Interviewer: The binder covers a largely hydrophobic surface of strands, loops and helix on the MD-2-related lipid-recognition domain-containing protein of Stomoxys calcitrans.

The target is: MRLFNKCLFLTIVLHLVCSNRMVIKKVTCLSMDPEFSKFDLCQLNTKKDNRIDITLRLLKPPITKALATVQFLFGNSFKMAMINNTWDFCQFMKNRQRASVFGRIFDYVATYSNLNHTCPYNHDIYIRNFTLMGKNTLIAGPSGVYKISLNASINRMDRLYVSLVMAVTN

The starting binder is: DEEEERRAPKIGQEKRFAKFLKYLFSGDGDDLSDKEVEKVAKIVMDVYKELYPGISDEEYEEVYNEVKKALRS

A model of the two together, with the target as the first chain:
């Protein structure tokens, strides 16, 4: 192998070694209103690099109004909230060119889902093969346990809760 | 100096964490406001103190100032 190729390979390897490592440990899905929606699938695929599959079956479409309350927590007790905010999801999707905390969080899930269009939603909601592997900027923080959660108020009623528990090794 | 050695690795980690949180809280390339810098710096320092509860007031202020500097850079 020529010296140039060896230097390029070493640079790539060093870059990969310097990245934070994140492993999803647990996914939780809860329907707070089973007449509105049900989770047909909520699975952490431990045999597939801890990738996540979620299917939310909508029993009363369409979704025309959705408030997303997102928490991002640190520590085993989850007492330390780094983010605890509520966004109007449909308005966010209409005006996505504005950068925001929610926009950056949504960008991690958008390409794994069928959520990447404006409201209304007239279909079941899927997340497939979701992973945070290779997202170097999401969690560049101390080693420890993190939790991100979503509480959704859809059509003005609390309908569902989703959370991820993650371990970060730095 | 043992104190100097103890600080150097910790400060580097806190600066990287501060820049990560700056990315989350900033707009389209906009710098954080003074109020946002204080909010984000407090989050970093709360996490840091949970990891190192015996930190002296002097070390806390030094790290806090370095974190705020990193958030403004």
């Amino acid at each position: 192998m020529r010296l140039f190729n060896k230097c390029l390979f070493l640079t790539i390897v060093l870059h990969l070694v310097c990245s934070n490592r994140m492993v999803i440990k647990k996914v939780t899905c809860l329907s707070m209103d089973p007449e509105f929606s049900k989770f047909d699938l909520c699975q952490l695929n431990t045999k597939k690099d801890n990738r996540i599959d979620i299917t939310l079956r909508l029993l009363k479409p369409p979704i025309t109004k959705a408030l997303a309350t997102v928490q991002f927590l640190f520590g085993n007790s989850f007492k330390m909230a780094m983010i605890n905010n509520t966004w109007d999801f449909c308005q966010f999707m209409k005006n996505r060119q504005r950068a925001s905390v929610f926009g950056r969080i949504f960008d991690y899930v958008a390409t794994y889902s069928n959520l990447n269009h404006t409201c209304p939603y007239n279909h079941d909601i899927y997340i497939r093969n979701f992973t945070l592997m290779g997202k170097n900027t999401l969690i560049a923080g101390p080693s420890g346990v993190y939790k991100i959660s979503l509480n959704a108020s859809i059509n003005r009623m609390d309908r569902l809760y989703v959370s991820l528990v993650m371990a970060v090794t730095n | 100096d043992e104190e100097e050695e103890r600080r150097a690795p910790k400060i580097g980690q806190e600066k990287r964490f501060a820049k990560f949180l700056k990315y989350l809280f900033s707009g389209d390339g906009d710098d954080l406001s003074d109020k946002e810098v204080e909010k984000v710096a407090k989050i970093v320092m709360d996490v840091y103190k949970e990891l190192y509860p015996g930190i002296s007031d002097e070390e806390y202020e030094e790290v806090y100032n370095e974190v705020k500097k990193a958030l403004r850079s």

How does it sit?

Designer: Its first helix lies across target F72, M82, R104 and the loop from T137 to P142; its second meets F74, M80, M82 and P142. Every structure, gain, loss and tie here is a computed estimate, not a measurement.

Interviewer: Substitutions are always in the binder. Take Q to N at position 13, which rests against target P142.

Designer: Predicted affinity is essentially unchanged, so the start remains the incumbent. The variant cannot be placed reliably, leaving its contacts uncertain.

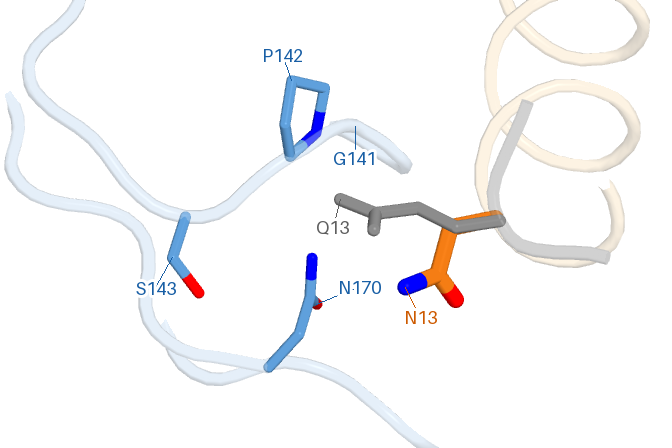
Q to N at position 13 near target P142 and S143, with the old side chain gray, the new orange and target residues blue. The close-ups each come from a single predicted structure, whose polar contacts are dashed; the discussion ignores those that don't recur across predictions.

Interviewer: What about F to Y at position 17, which touches target M82, G141 and P142?

Designer: That variant is expected to be a weaker binder. Its placement is uncertain, but a hydroxyl may be unwelcome in this nonpolar spot.

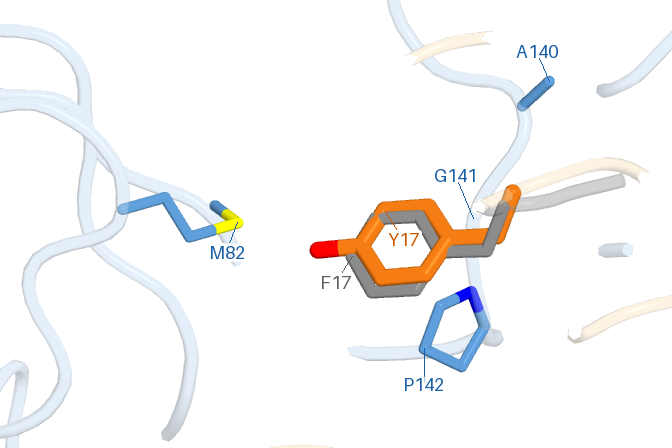
F to Y at position 17, overlaid on the earlier pose, near target M82 and P142.

Interviewer: And E to F at position 14 with A to V at position 70? Neither has a steady target contact.

Designer: A predicted gain, and both are kept. F14 reaches target P142, and binder Q13 gains a hydrogen bond to the S143 backbone. V70 stays clear, so the aromatic ring against proline is the likelier cause, though it is not isolated.

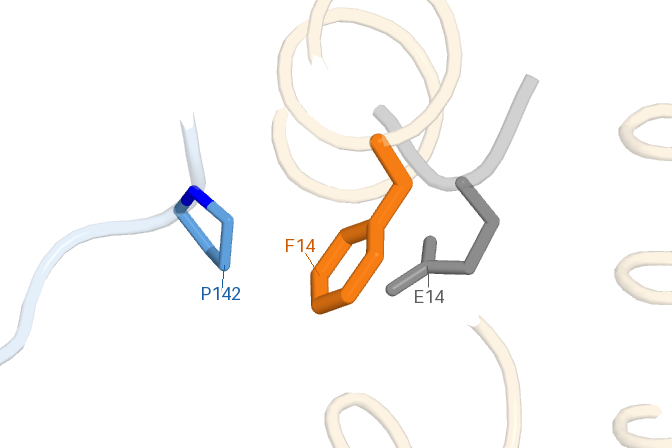
E to F at position 14 beside target P142.

Interviewer: Next is D to G at position 30, off the interface, with E to Y at position 50, against target F74 and M80.

Designer: This better predicted binder becomes the incumbent. Y50 keeps those neighbors and adds G75, while G30 makes no steady contact. A ring plausibly suits this greasy patch better than a carboxylate, although G30 could contribute.

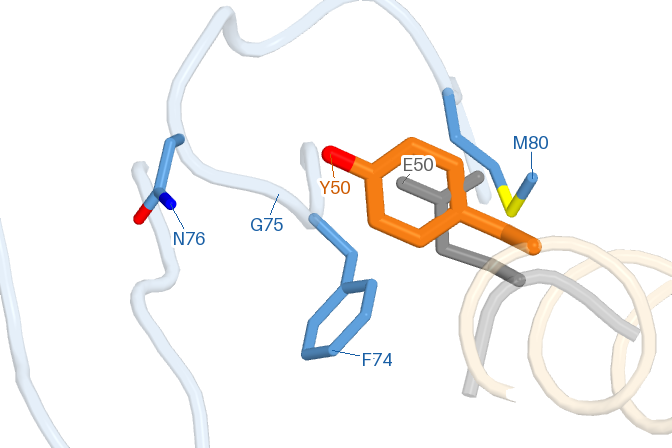
E to Y at position 50 near target F74, G75 and M80.

Interviewer: Now Y to T at position 50, with G to K at position 27, whose backbone hydrogen-bonds to target R104?

Designer: Predicted affinity is lower. T50 retains only F74, and K27 merely grazes A99 and R104, without that bond. Either loss could be responsible.

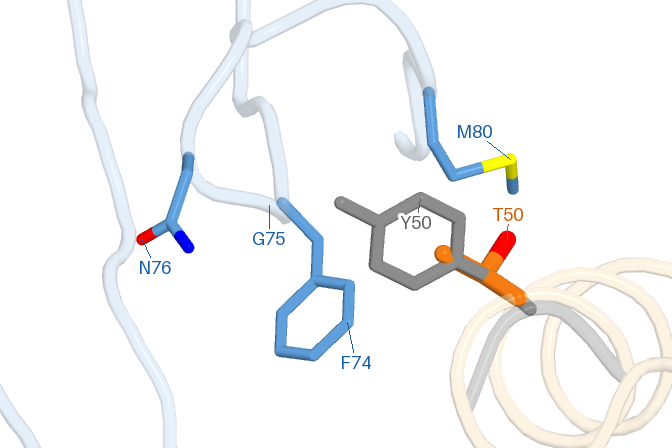
Y to T at position 50 near target F74, G75 and M80.

Interviewer: How about I to V at position 43, which leans on target M82?

Designer: It is a poorer predicted binder. V43 still meets M82, but with one less carbon probably fits less snugly. Elsewhere, binder Q13 loses a hydrogen bond to target N170.

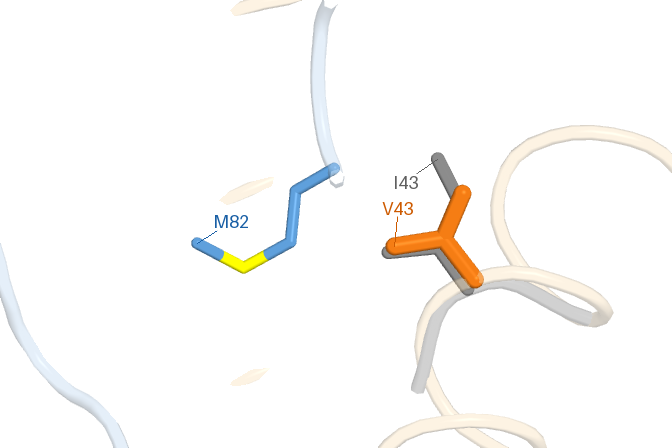
I to V at position 43 beside target M82.

Interviewer: Consider F to L at position 17, where the ring meets target M82, G141 and P142.

Designer: Predicted affinity is higher, so leucine stays. It retains M82 and P142, while binder R16 takes over hydrogen bonding to N170 from Q13, and F20 picks up T137. A smaller hydrophobic side chain may let the helix settle better.

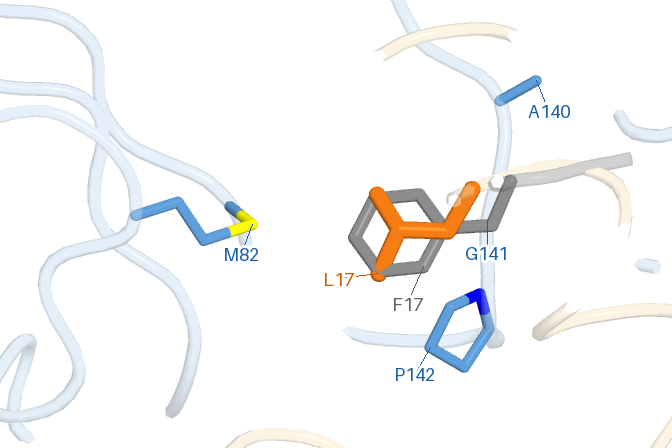
F to L at position 17 near target M82 and P142.

Interviewer: Then come P to K at position 9, D to N at position 46, Y to L at position 48 and L to A at position 51. D46 touches target M80, L51 touches F74 and P142, and the others lack steady contacts.

Designer: The variant is expected to be a stronger binder, and all four carry forward. N46 keeps M80 and A51 keeps only F74. Binder Y50 gains a hydrogen bond to S77, and L24's backbone gains one to R104 as S26 loses one. Removing a helix proline or a charge beside methionine might help, but the credit cannot be divided.

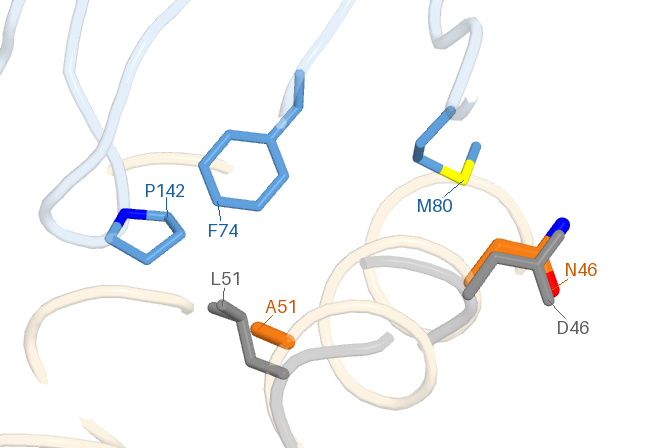
L to A at position 51 and D to N at position 46 near target F74, M80 and P142.

Interviewer: What of Q to L at position 13, F to I at position 14, F to Q at position 20 and Y to F at position 23? Q13 and F14 meet target P142, Q13 also S143 and N170; F20 covers F72 and T137 to I139; Y23 meets R104 and T137.

Designer: A large predicted loss, with no dependable placement. Putting polar glutamine into F20's hydrophobic site is one suspect among the four.

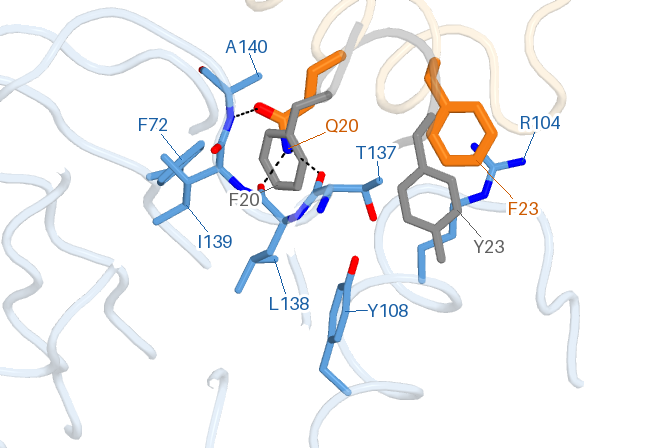
F to Q at position 20 and Y to F at position 23 near target F72, R104 and I139.

Interviewer: Suppose L to H at position 17, against target M82 and P142, joins L to W at position 24, whose backbone bonds to R104.

Designer: Predicted affinity is far lower, and the binding mode is uncertain. Histidine may be too polar, tryptophan too bulky, or both.

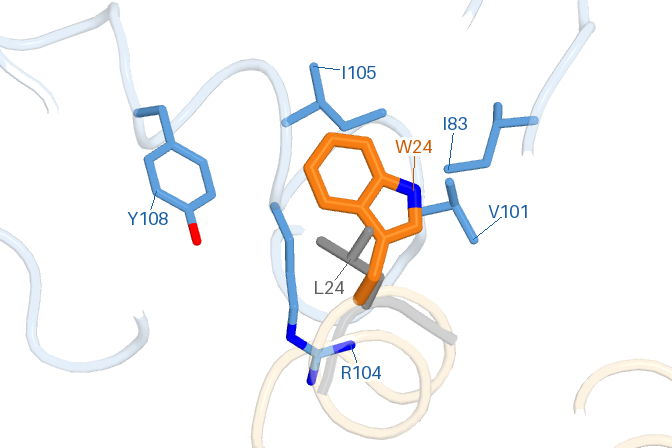
L to W at position 24, overlaid on the earlier pose, near target V101, R104 and Y108.

Interviewer: And F to A at position 25, nestled against target I83 and V101?

Designer: That alone makes a much poorer predicted binder. Alanine loses I83 and only brushes V101, and binder L24's bond to R104 disappears. The ring probably anchors this end of the helix.

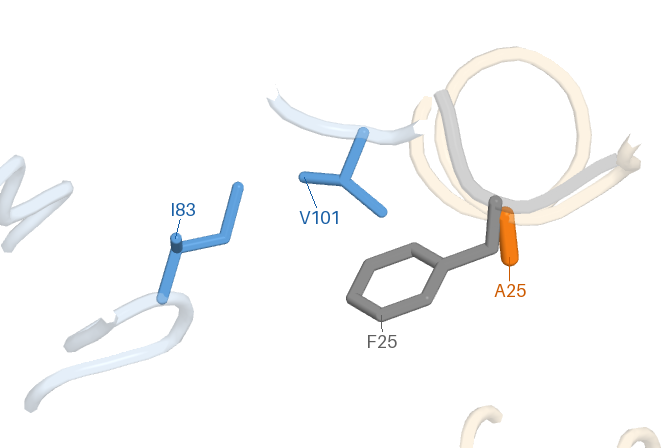
F to A at position 25 beside target I83 and V101.

Interviewer: Take Y to P at position 23, which meets target T137 and bonds through its backbone to R104, with I to T at position 43, against M82.

Designer: The variant is expected to be a far weaker binder. P23 still touches R104 and T43 still touches M82, but hydrogen bonds to R104, S143 and N170 are lost. Proline may distort the helix, and threonine offers less hydrophobic surface.

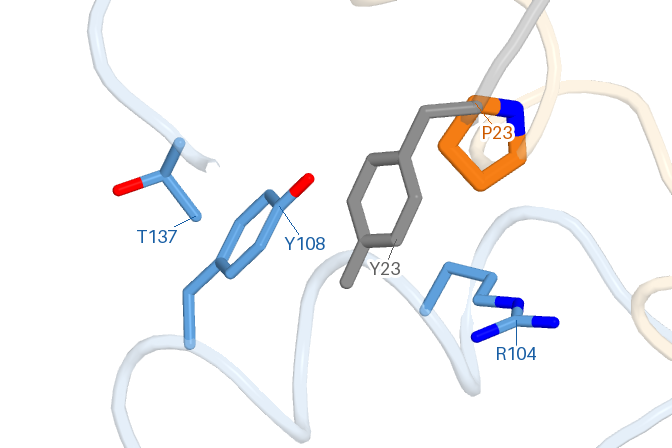
Y to P at position 23 near target R104 and T137.

Interviewer: What about D to S at position 1 and R to L at position 7, both off the interface?

Designer: Predicted affinity holds about level, and the incumbent stays. Neither new residue engages the target, which likely explains it.

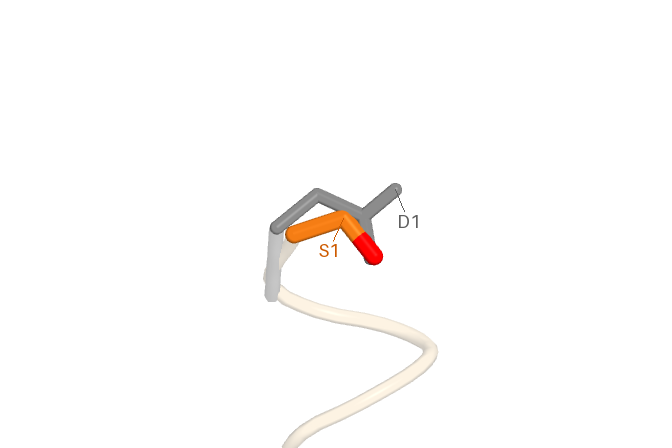
D to S at position 1, with no target residue close enough to draw.

Interviewer: Now L to F at position 24, backbone-bonded to target R104, with A to N at position 51, against F74?

Designer: The predicted loss is large. Yet F24 touches R104, I105 and Y108 and forms a backbone bond with V101, while N51 keeps F74. The new contacts don't explain it; hydrogen bonds lost to S143 and S77 suggest the binder shifts.

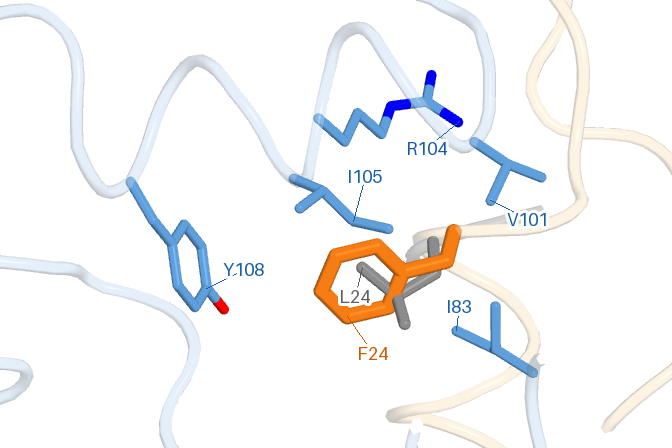
L to F at position 24 near target V101, R104, I105 and Y108.

Interviewer: How does F to L at position 20 fare, where the ring covers target F72 and T137 to I139?

Designer: It is a poorer predicted binder. Leucine keeps only F72 and I139, and hydrogen bonds to S143 and R104 drop away elsewhere. This site seems to need the ring's breadth.

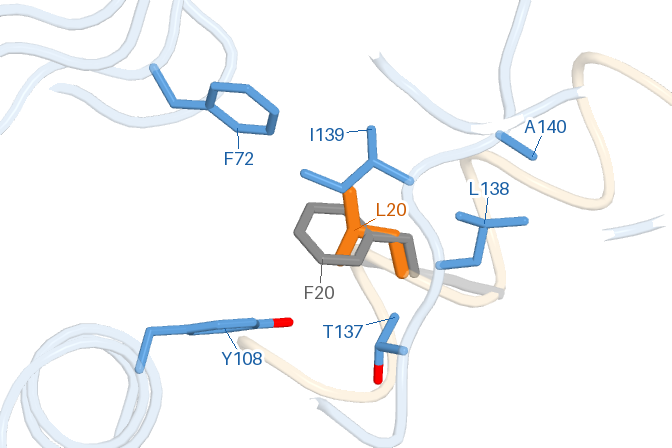
F to L at position 20 near target F72, T137, L138 and I139.

Interviewer: Consider Y to L at position 23, against target R104 and T137, with F to V at position 25, against I83 and V101.

Designer: Predicted affinity is much lower, and no reliable arrangement emerges. Shrinking position 25 echoes the alanine result, though position 23 may share the blame.

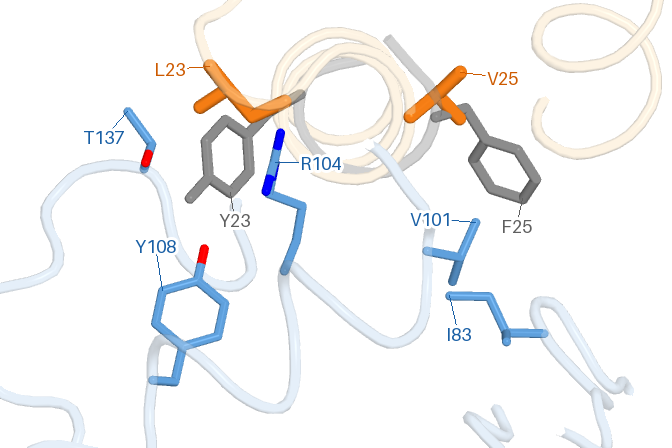
Y to L at position 23 and F to V at position 25 near target I83, V101 and R104.

Interviewer: And L to Y at position 21, which skims target F72, with Y to R at position 23, against R104 and T137?

Designer: Here the predicted loss is steep, and the geometry uncertain. Arginine could repel R104, or tyrosine could crowd the interface.

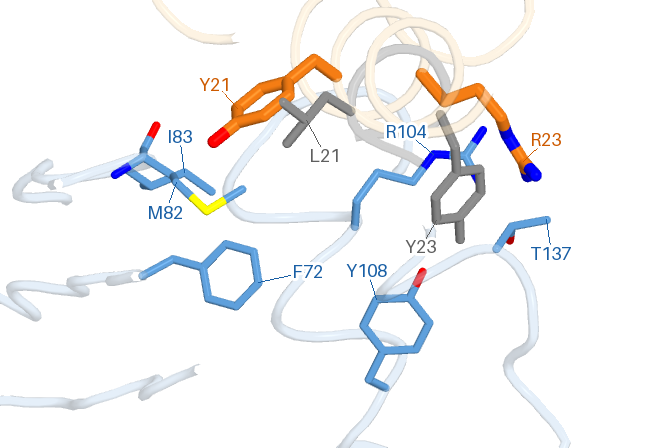
Y to R at position 23 and L to Y at position 21 near target F72, M82 and R104.

Interviewer: Which design is best overall?

Designer: The incumbent carrying K9, F14, L17, G30, N46, L48, Y50, A51 and V70. It is a far better predicted binder than the start, with a confidently modelled interface.

Its sequence is: DEEEERRAKKIGQFKRLAKFLKYLFSGDGGDLSDKEVEKVAKIVMNVLKYAYPGISDEEYEEVYNEVKKVLRS

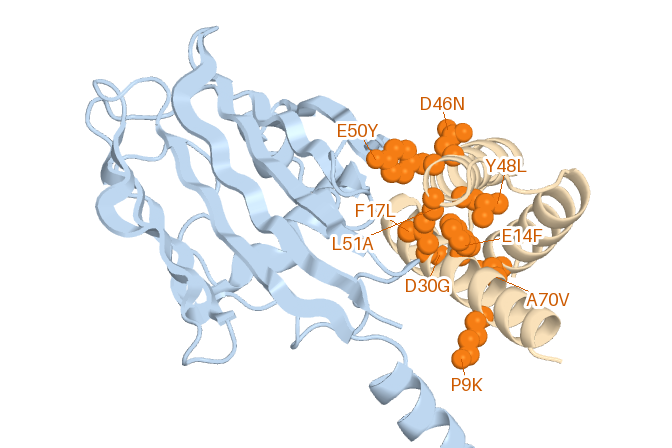
The final complex, with the target pale blue, the binder pale orange and side chains that differ from the start as orange spheres.

Interviewer: So what does this target want?

Designer: The predictions favor phenylalanine at binder position 20, against target F72 and I139, and at 25, against I83 and V101, with leucine at 17 and isoleucine at 43 around M82. With support only from combined substitutions, they favor F14 on P142, Y50 on F74 and M80, and keeping Y23 and L24, whose backbones join those of S26 and G27 in bonding to R104. Binder Q13 and R16 add hydrogen bonds at S143 and N170. They disfavor shrinking positions 20, 25 or 43, polar rings at 17 and, less certainly, extra bulk at 24.